The target was rubrerythrin from Bacillota, possibly a single domain of the protein. Its site was a helical face and a neighbouring loop, rich in arginine and lysine.

Target sequence: MASQKLLDLIIEAMKDERHDRKKYKLMMEMTKSDLVRNQIRFAYIDEGIHYKMFRQIYFELTGKWIDVVRPPVKLAPTLIGNVKTSIDGELAAVEMYREIRSMLTLRSQRDRLFRIITDEQEHATRFVYVYSILK

Starting antibody Fv: VH: QVQLVESGGGVVQPGRSLRLSCAASGFTFSSYEMHWVRQAPGKGLEWVAVISSDGSKKYSVDSVKGRFTISRDNSKNTLFLQMNSLRAEDTAVYYCAKVKTVVVPDGAMDVWGQGTTVTVSS VL: QSVLTQPPSVSAAPGQKVTISCSGSSSNIVGDEVSWYQQLPGTAPKLLIYDDDERPSGIPDRFSGSKSGTSTTLGITGLQTGDEADYYCGTRDDDLKGGVFGGGTKLTVL

Structure prediction before any mutation:
């Protein structure tokens, strides 16, 4: 029986994934650099996939499909400002998603969380690279 | 003023070829993914092909693969659709369309041309 | 390729509200942004809603969009005879390669 804490964390993850997907789309519009845009695009694509994966896990745990309202996206005035907050956000997601994984029992669910967690670390690395380009 | 203008449509026999052009103005053409969308008489919209901003990636609907080729010339702000081996079912109004954002892949098309008509009949 | 399902037609009186639904045929459409297009008779399509619920400049606020799961809805209030048109939902292909459109909904204002 899935705990309410686990379910609440999955819902929060789903909100974060929708928020970040919209944020990263807007960030790609703030640059003319194909190199910078391509780095952000990797994260943008992954956020959509992660939302679907969390949604599926929630269904596996509860028998119910849910969807979340996208939280409002507030951008910093500059691309580099948004890159900095995105690094923090991706690293915070790694920590929260490890907590989610620690509460999952099925091997397949744990393996999917491992993929999501390592993707979020990859995104943080890409944003650090973008920061170094923009600095 | 952002504008797209298609040309090159006409009446052709099955098996023949046409090349459609789409002239773009009023925006930085080379920054945007571009699409072709068609509409058969009395039917709905059907996506046909997409090309990335630099022209390096191209995709098309299965029914036209191997027959239609999308291309662009960023120095002339022009999008093309080379249509070979035309069939009766290719009869449609063909629109070019620009995506709203420079970011692939949201797919929202904010500017459309007026369309050019292709009729494939004996 | 993904299928987007729309009712073939809807109707309502001038001044009333109408909604047009668009549903995906697959649960994996979730998370993709949806757009809505208006096509007046004899004209090219016009973007009406993007990113599920955003309006381009020049589109009045009586047009609205909403999304829940694999289903989206276009709402039109204060119906006018000039709103008679075909309405299409559209989204990215599941493989993120191209686009897909719903079959279209003919709106009649009676």
């Amino acid at each position: 029986m899935a705990s309410q804490k686990l379910l609440d964390l999955i819902i929060e993850a789903m909100k974060d994934e929708r928020h970040d997907r919209k944020k990263y789309k807007l960030m790609m519009e703030m640059t003319k650099s194909d190199l910078v845009r391509n780095q952000i695009r990797f994260a943008y694509i992954d956020e959509g996939i992660h939302y679907k994966m969390f949604r599926q896990i929630y269904f596996e745990l509860t028998g119910k499909w849910i969807d979340v309202v996208r939280p409002p996206v507030k951008l910093a005035p500059t691309l580099i400002g948004n890159v900095k907050t995105s690094i923090d956000g991706e690293l915070a997601a790694v920590e929260m998603y490890r907590e989610i994984r620690s509460m999952l029992t099925l091997r397949s669910q744990r393996d999917r969380l491992f993929r999501i967690i390592t993707d979020e670390q990859e995104h943080a690395t890409r944003f650090v690279y973008v920061y170094s380009i923009l600095k | 003023q952002v504008q797209l203008v298609e040309s090159g449509g006409g009446v052709v026999q099955p098996g023949r070829s046409l090349r459609l052009s789409c002239a773009a103005s009023g925006f930085t053409f080379s920054s945007y993914e571009m699409h072709w969308v068609r509409q058969a008489p009395g039917k709905g919209l059907e996506w046909v092909a997409v090309i990335s901003s630099d022209g390096s990636k191209k995709y098309s609907v299965d029914s036209v693969k191997g027959r239609f080729t999308i291309s662009r010339d960023n120095s002339k702000n022009t999008l093309f659709l080379q249509m070979n081996s035309l069939r009766a079912e290719d009869t449609a109004v063909y629109y070019c369309a620009k995506v709203k954002t420079v970011v692939v892949p949201d797919g929202a098309m904010d500017v459309w041309g007026q369309g050019t008509t292709v009729t494939v009949s004996s | 390729q993904s299928v987007l399902t729309q009712p073939p037609s809807v109707s309502a009186a001038p001044g009333q509200k109408v909604t047009i639904s668009c549903s995906g045929s697959s649960s994996n459409i979730v998370g993709d942004e949806v757009s809505w297009y208006q096509q007046l008779p004899g004209t090219a399509p016009k973007l009406l809603i993007y990113d599920d619920d955003e309006r381009p400049s020049g589109i009045p606020d009586r047009f609205s969009g909403s999304k829940s799961g694999t289903s989206t809805t276009l709402g039109i209030t204060g119906l006018q005879t000039g709103d008679e048109a075909d309405y299409y939902c559209g989204t990215r292909d599941d493989d993120l390669k191209g686009g897909v459109f719903g079959g279209g909904t003919k709106l009649t204002v009676l």

Numbering is sequential along each chain, and binder residues are marked VH or VL. On the target, the helices presented basic R18, R21, K22, K25, R37, R41, K52 and R55, along with M28, E29, Y44 and Y51, and the loop ran from W65 to R70. The starting binder met this surface mainly through CDR-H3, CDR-L1 and CDR-L2. Nothing was measured: all structures were predicted, and each outcome came from a model's rating of the interface.

## Variant 1: VL E54W

Carrying VL E54W, the binder formed a weaker predicted interaction with the target than the starting design did. The CDR-L2 glutamate had only grazed target K22 and R70, and with tryptophan the complex could not be modelled reliably. Even a peripheral acid may have suited these basic neighbours better than a bulky, neutral ring.

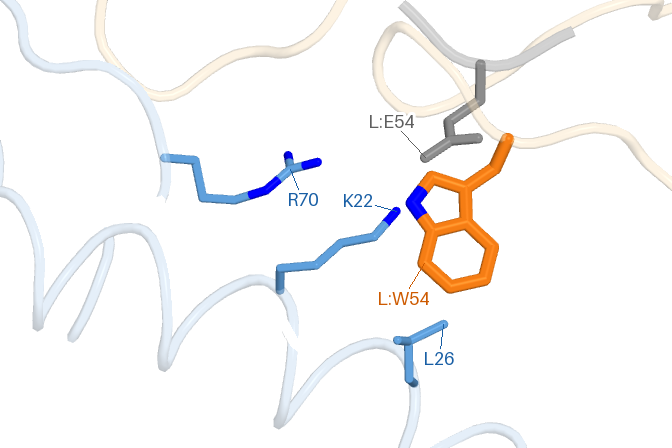
VL E54W is shown with target K22, L26 and R70, with the old side chain gray, the new one orange and target residues blue. Dashes in these pictures mark polar contacts in a single prediction; the text goes by what most predictions agree on, which may be fewer bonds.

## Variant 2: VL E33Q

Introducing VL E33Q brought a decline in predicted binding, so the starting design stayed in place. This CDR-L1 glutamate had made a salt bridge to target R21 and a hydrogen bond to Y44. The variant gave no dependable structure. Glutamine has nearly the same shape but no charge, which suggested that the charge mattered.

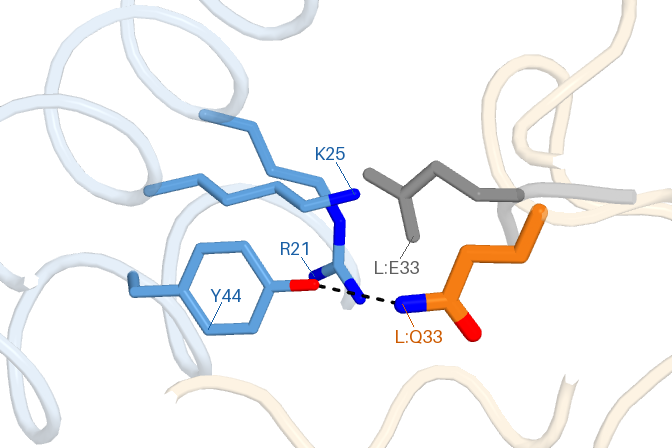
VL E33Q is shown with target R21, K25 and Y44.

## Variant 3: VL E33D

Against the starting design, the VL E33D variant won on predicted affinity by a wide margin and became the best design so far. Aspartate kept the salt bridge to target R21 but gave up the hydrogen bond to Y44. Elsewhere, VH T101 gained a hydrogen bond to target E29, VH V103 settled against R37, and VL D51 gained a backbone hydrogen bond to R70. Holding the same charge on a shorter side chain may have let both chains seat better.

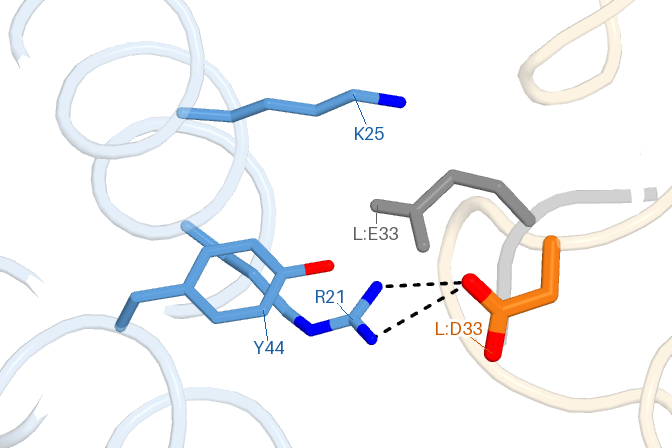
VL E33D is shown with target R21, K25 and Y44.

## Variant 4: VL D52M

With VL D52M, the modelled interaction was far weaker than that of the best design so far. The CDR-L2 aspartate had paired with target R18, and the methionine variant could not be placed with confidence. A neutral thioether cannot form that salt bridge, which was the likely cost.

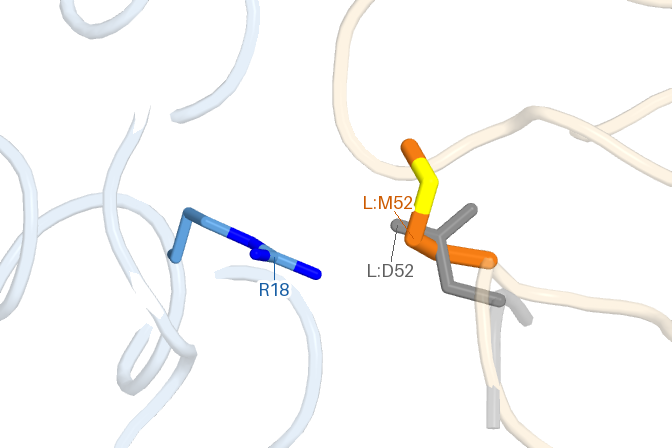
VL D52M is shown with target R18.

## Variant 5: VH G107D

Introducing VH G107D lowered predicted binding, and the variant was set aside. The CDR-H3 glycine had made no lasting target contact, whereas aspartate formed a salt bridge with target K25. VL D33 added bridges to target R18 and R70, and VL S27 met W65, but VH D106 lost its own bridge to K25. The adjacent acids may have competed for that lysine, although the contacts did not clearly explain the decline.

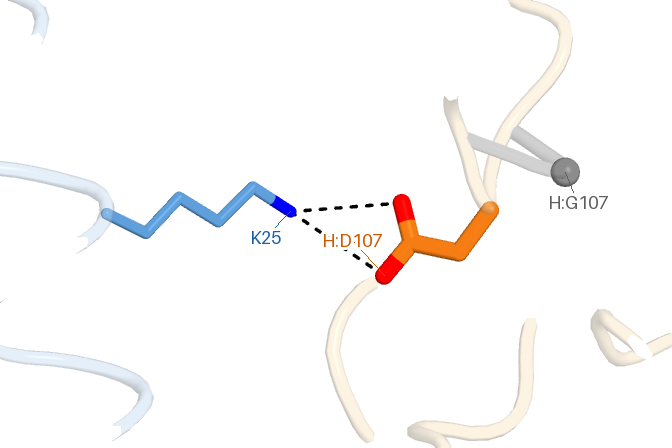
VH G107D is shown with target K25.

## Variant 6: VH T101A, VH D106Q, VL R92E

The variant combining VH T101A, VH D106Q and VL R92E lost heavily on predicted affinity to the best design so far. VH T101 had hydrogen-bonded to target E29 and VH D106 had paired with K25, while VL R92 in CDR-L3 had no steady partner on the target. No reliable complex emerged. Losing the hydroxyl and the acid plausibly hurt, but the effects could not be separated.

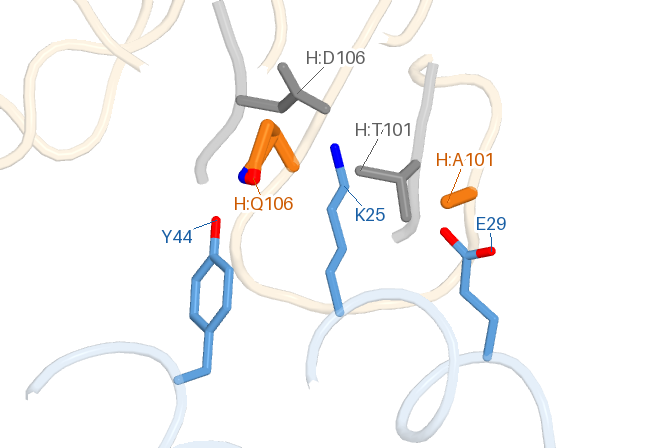
VH T101A and VH D106Q are shown with target K25, E29 and Y44.

## Variant 7: VH K100R

Carrying VH K100R, the binder was predicted to bind far more weakly than the best design so far. The CDR-H3 lysine had not engaged the target consistently. Arginine reached target E29 in a salt bridge but also brought positive charge close to K25. VH T101 lost its bond to target E29, VL D51 its backbone bond to R70, and VL E54 its packing against K22. Repulsion and these losses probably outweighed the new pairing.

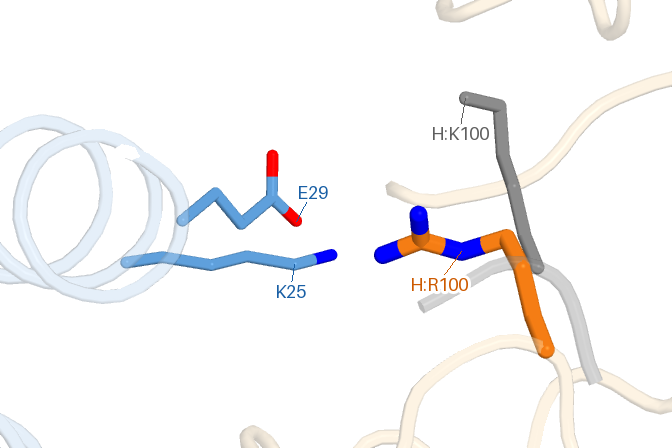
VH K100R is shown with target K25 and E29.

## Variant 8: VH K100R, VH G107D, VL E54D

Introducing VH K100R, VH G107D and VL E54D together improved predicted binding, and all three were carried forward. VH R100 again paired with target E29 near K25, and VH D107 bridged to K25, where neither original residue had held a contact. VL D54 kept the salt bridge to target K22 that glutamate had made, without its packing. VH D106 switched from target K25 to R21, while VL D33 and VL D93 gained bridges to R18 and K52, respectively. Some packing on target M28 and Y51 was lost.

Both VH replacements had been unfavourable alone, so the new acid may have offset the repulsion between the arginine and target K25. VL E54D was never tried alone, however, and its share remained unknown.

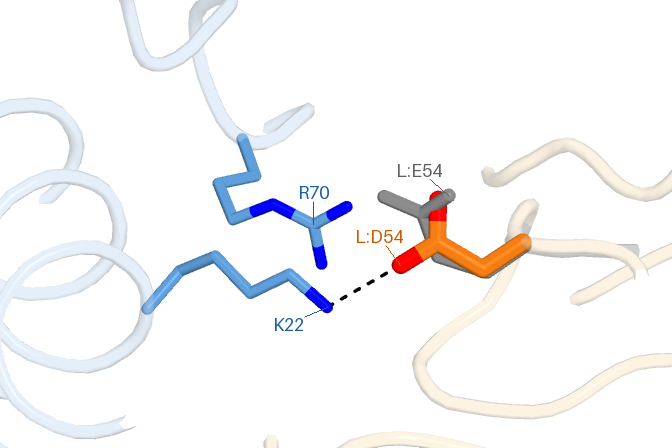
VL E54D is shown with target K22 and R70.

## Variant 9: VL V30N, VL R92Q, VL D94L

Against the best design so far, the variant with VL V30N, VL R92Q and VL D94L fell far behind on computed affinity. VL V30 had only brushed target D67, whereas asparagine lay against K52. VL D94 had skimmed target G48, I49 and K52, and leucine packed against G48 and K52. VL position 92 still made no steady contact. Removing an acid near a lysine may have cost more than the packing returned, but no single replacement could be blamed.

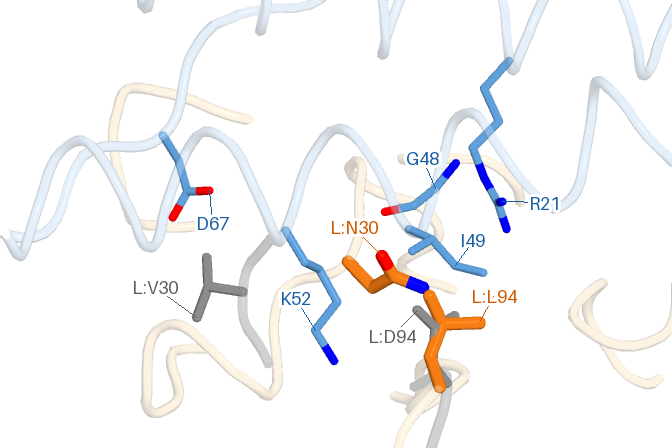
VL D94L and VL V30N are shown with target R21, G48, I49, K52 and D67.

## Variant 10: VH V104R

With VH V104R, the predicted interaction was weaker than that of the best design so far. The CDR-H3 valine had rested on target K25 and Y44. Arginine packed against target K25 and E29 and formed a salt bridge with E29, but its charge lay near K22 and K25. The binder shifted: VH P105 gained packing on target M28 and Y44, while VH V103 left M28 and moved its backbone hydrogen bond from R41 to R37. A long cation seemed a poor fit beside these lysines.

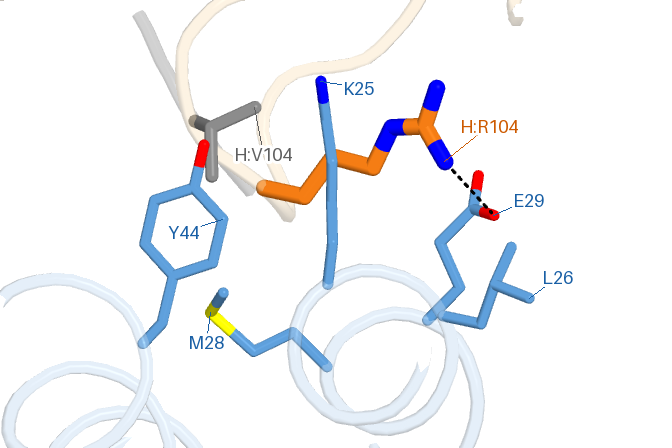
VH V104R is shown with target K25, L26, M28, E29 and Y44.

## Variant 11: VL R92M

Introducing VL R92M raised predicted binding, and this became the best design so far. Neither side chain made steady contact with the target, and the only gain was packing of VH D106 against target Y44. The contacts thus explained little. Removing a positive charge from a binder facing a basic surface may have helped, as might better internal packing. Glutamate and glutamine had also removed that charge, but only alongside other replacements that could have masked a benefit.

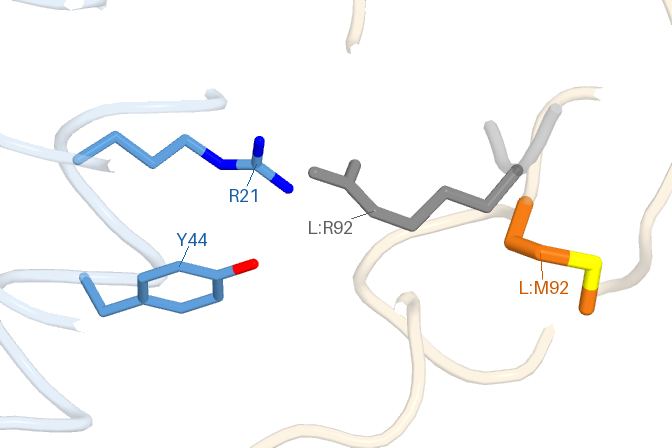
VL R92M is shown with target R21 and Y44.

## Variant 12: VH V103F

Carrying VH V103F, the binder formed a weaker modelled interaction than the best design so far. Like valine, phenylalanine lay against target M28, E29 and R37, but the backbone hydrogen bond to R41 disappeared. VH T101 also lost its bond to target E29 and VH D106 its packing on Y44, although VL D32 gained a backbone bond to R18. The larger ring probably nudged CDR-H3 out of position.

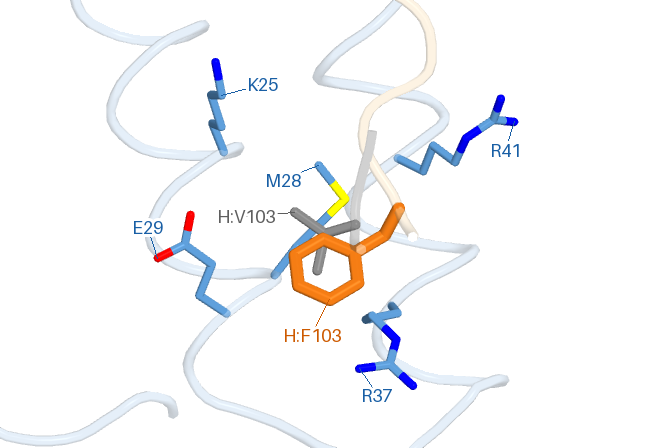
VH V103F is shown with target K25, M28, E29, R37 and R41.

## Variant 13: VH T101R, VH V102N, VL G31D

Introducing VH T101R, VH V102N and VL G31D caused a steep decline in predicted binding, and none was kept. Beforehand, VH T101 had bonded to target E29, VH V102 had lightly touched R37, and VL G31 had just reached R18, Y51 and D67. The variant's placement was too uncertain to read contacts from, leaving the cause unresolved.

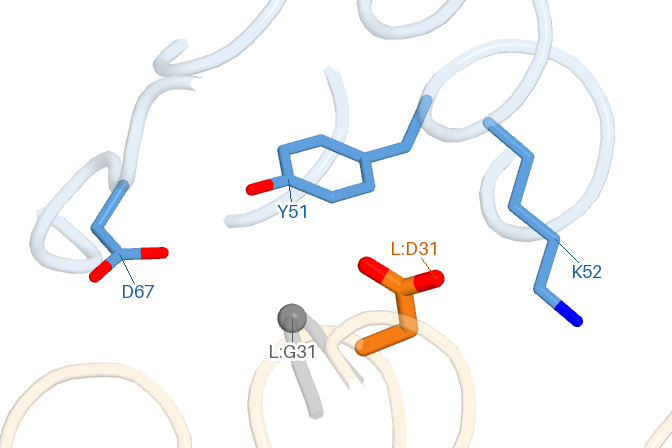
VL G31D is shown with target Y51, K52 and D67.

## Variant 14: VH V104P

Against the best design so far, the VH V104P variant lost on predicted affinity by a large margin. Proline packed against target K25 and Y44 as valine had, and only the bond from VH T101 to target E29 was lost. That hardly accounted for the size of the drop. Proline restricts the backbone and lacks an amide hydrogen, so it may have strained CDR-H3.

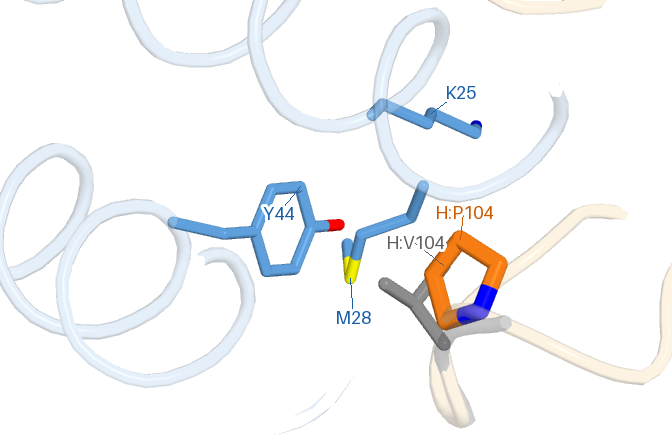
VH V104P is shown with target K25, M28 and Y44.

## Variant 15: VL G31D

With VL G31D alone, the computed interaction was far weaker than that of the best design so far. The CDR-L1 glycine had grazed target R18, Y51 and D67, while aspartate found no stable partner. VL D32 gained a salt bridge to target R18, but VL D33 lost its bridges to R18 and R70, and VH T101 lost its bond to E29. The added side chain may have reshaped the loop or been repelled by target D67.

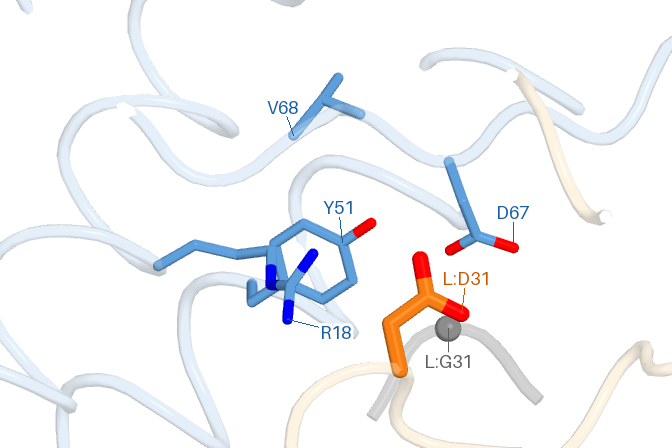
VL G31D is shown with target R18, Y51, D67 and V68.

## The best design and the target's preferences

Variant 11 ranked highest overall, with predicted binding far better than that of the starting design. It carried VH K100R and VH G107D together with VL E33D, VL E54D and VL R92M.

Final sequence: VH: QVQLVESGGGVVQPGRSLRLSCAASGFTFSSYEMHWVRQAPGKGLEWVAVISSDGSKKYSVDSVKGRFTISRDNSKNTLFLQMNSLRAEDTAVYYCAKVRTVVVPDDAMDVWGQGTTVTVSS VL: QSVLTQPPSVSAAPGQKVTISCSGSSSNIVGDDVSWYQQLPGTAPKLLIYDDDDRPSGIPDRFSGSKSGTSTTLGITGLQTGDEADYYCGTMDDDLKGGVFGGGTKLTVL

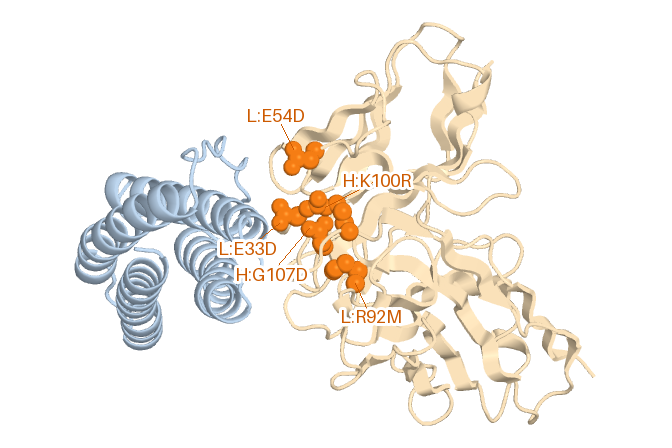
The final complex is shown with the target pale blue, the binder pale orange and the side chains that differ from the start as orange spheres.

The predictions favoured acids placed precisely against the target's basic residues. VL D33 paired with target R18, R21 and R70, and aspartate was preferred there to glutamate or glutamine. The aspartates from VL D51 to VL D54 covered target R18, K22, K25 and R70, while VH D106 and VH D107 engaged R21 and K25.

In CDR-H3, the predictions favoured compact valines: VH V103 against target M28, E29 and R37, and VH V104 against K25 and Y44. The hydrogen bond from VH T101 to target E29 was missing from several lower-ranked variants. VH R100 and VH D107 were favoured only in a combination that included VL D54. Glycine was preferred to aspartate at VL position 31, and methionine to arginine at VL position 92.

The predictions argued against neutral replacements for the acids at VL positions 33, 52 and 54, against uncompensated positive charge near target K25, and against an aromatic ring at VH position 103 or proline at VH position 104. Even on this basic surface, extra negative charge was disfavoured when it came at the expense of a neighbour's salt bridges.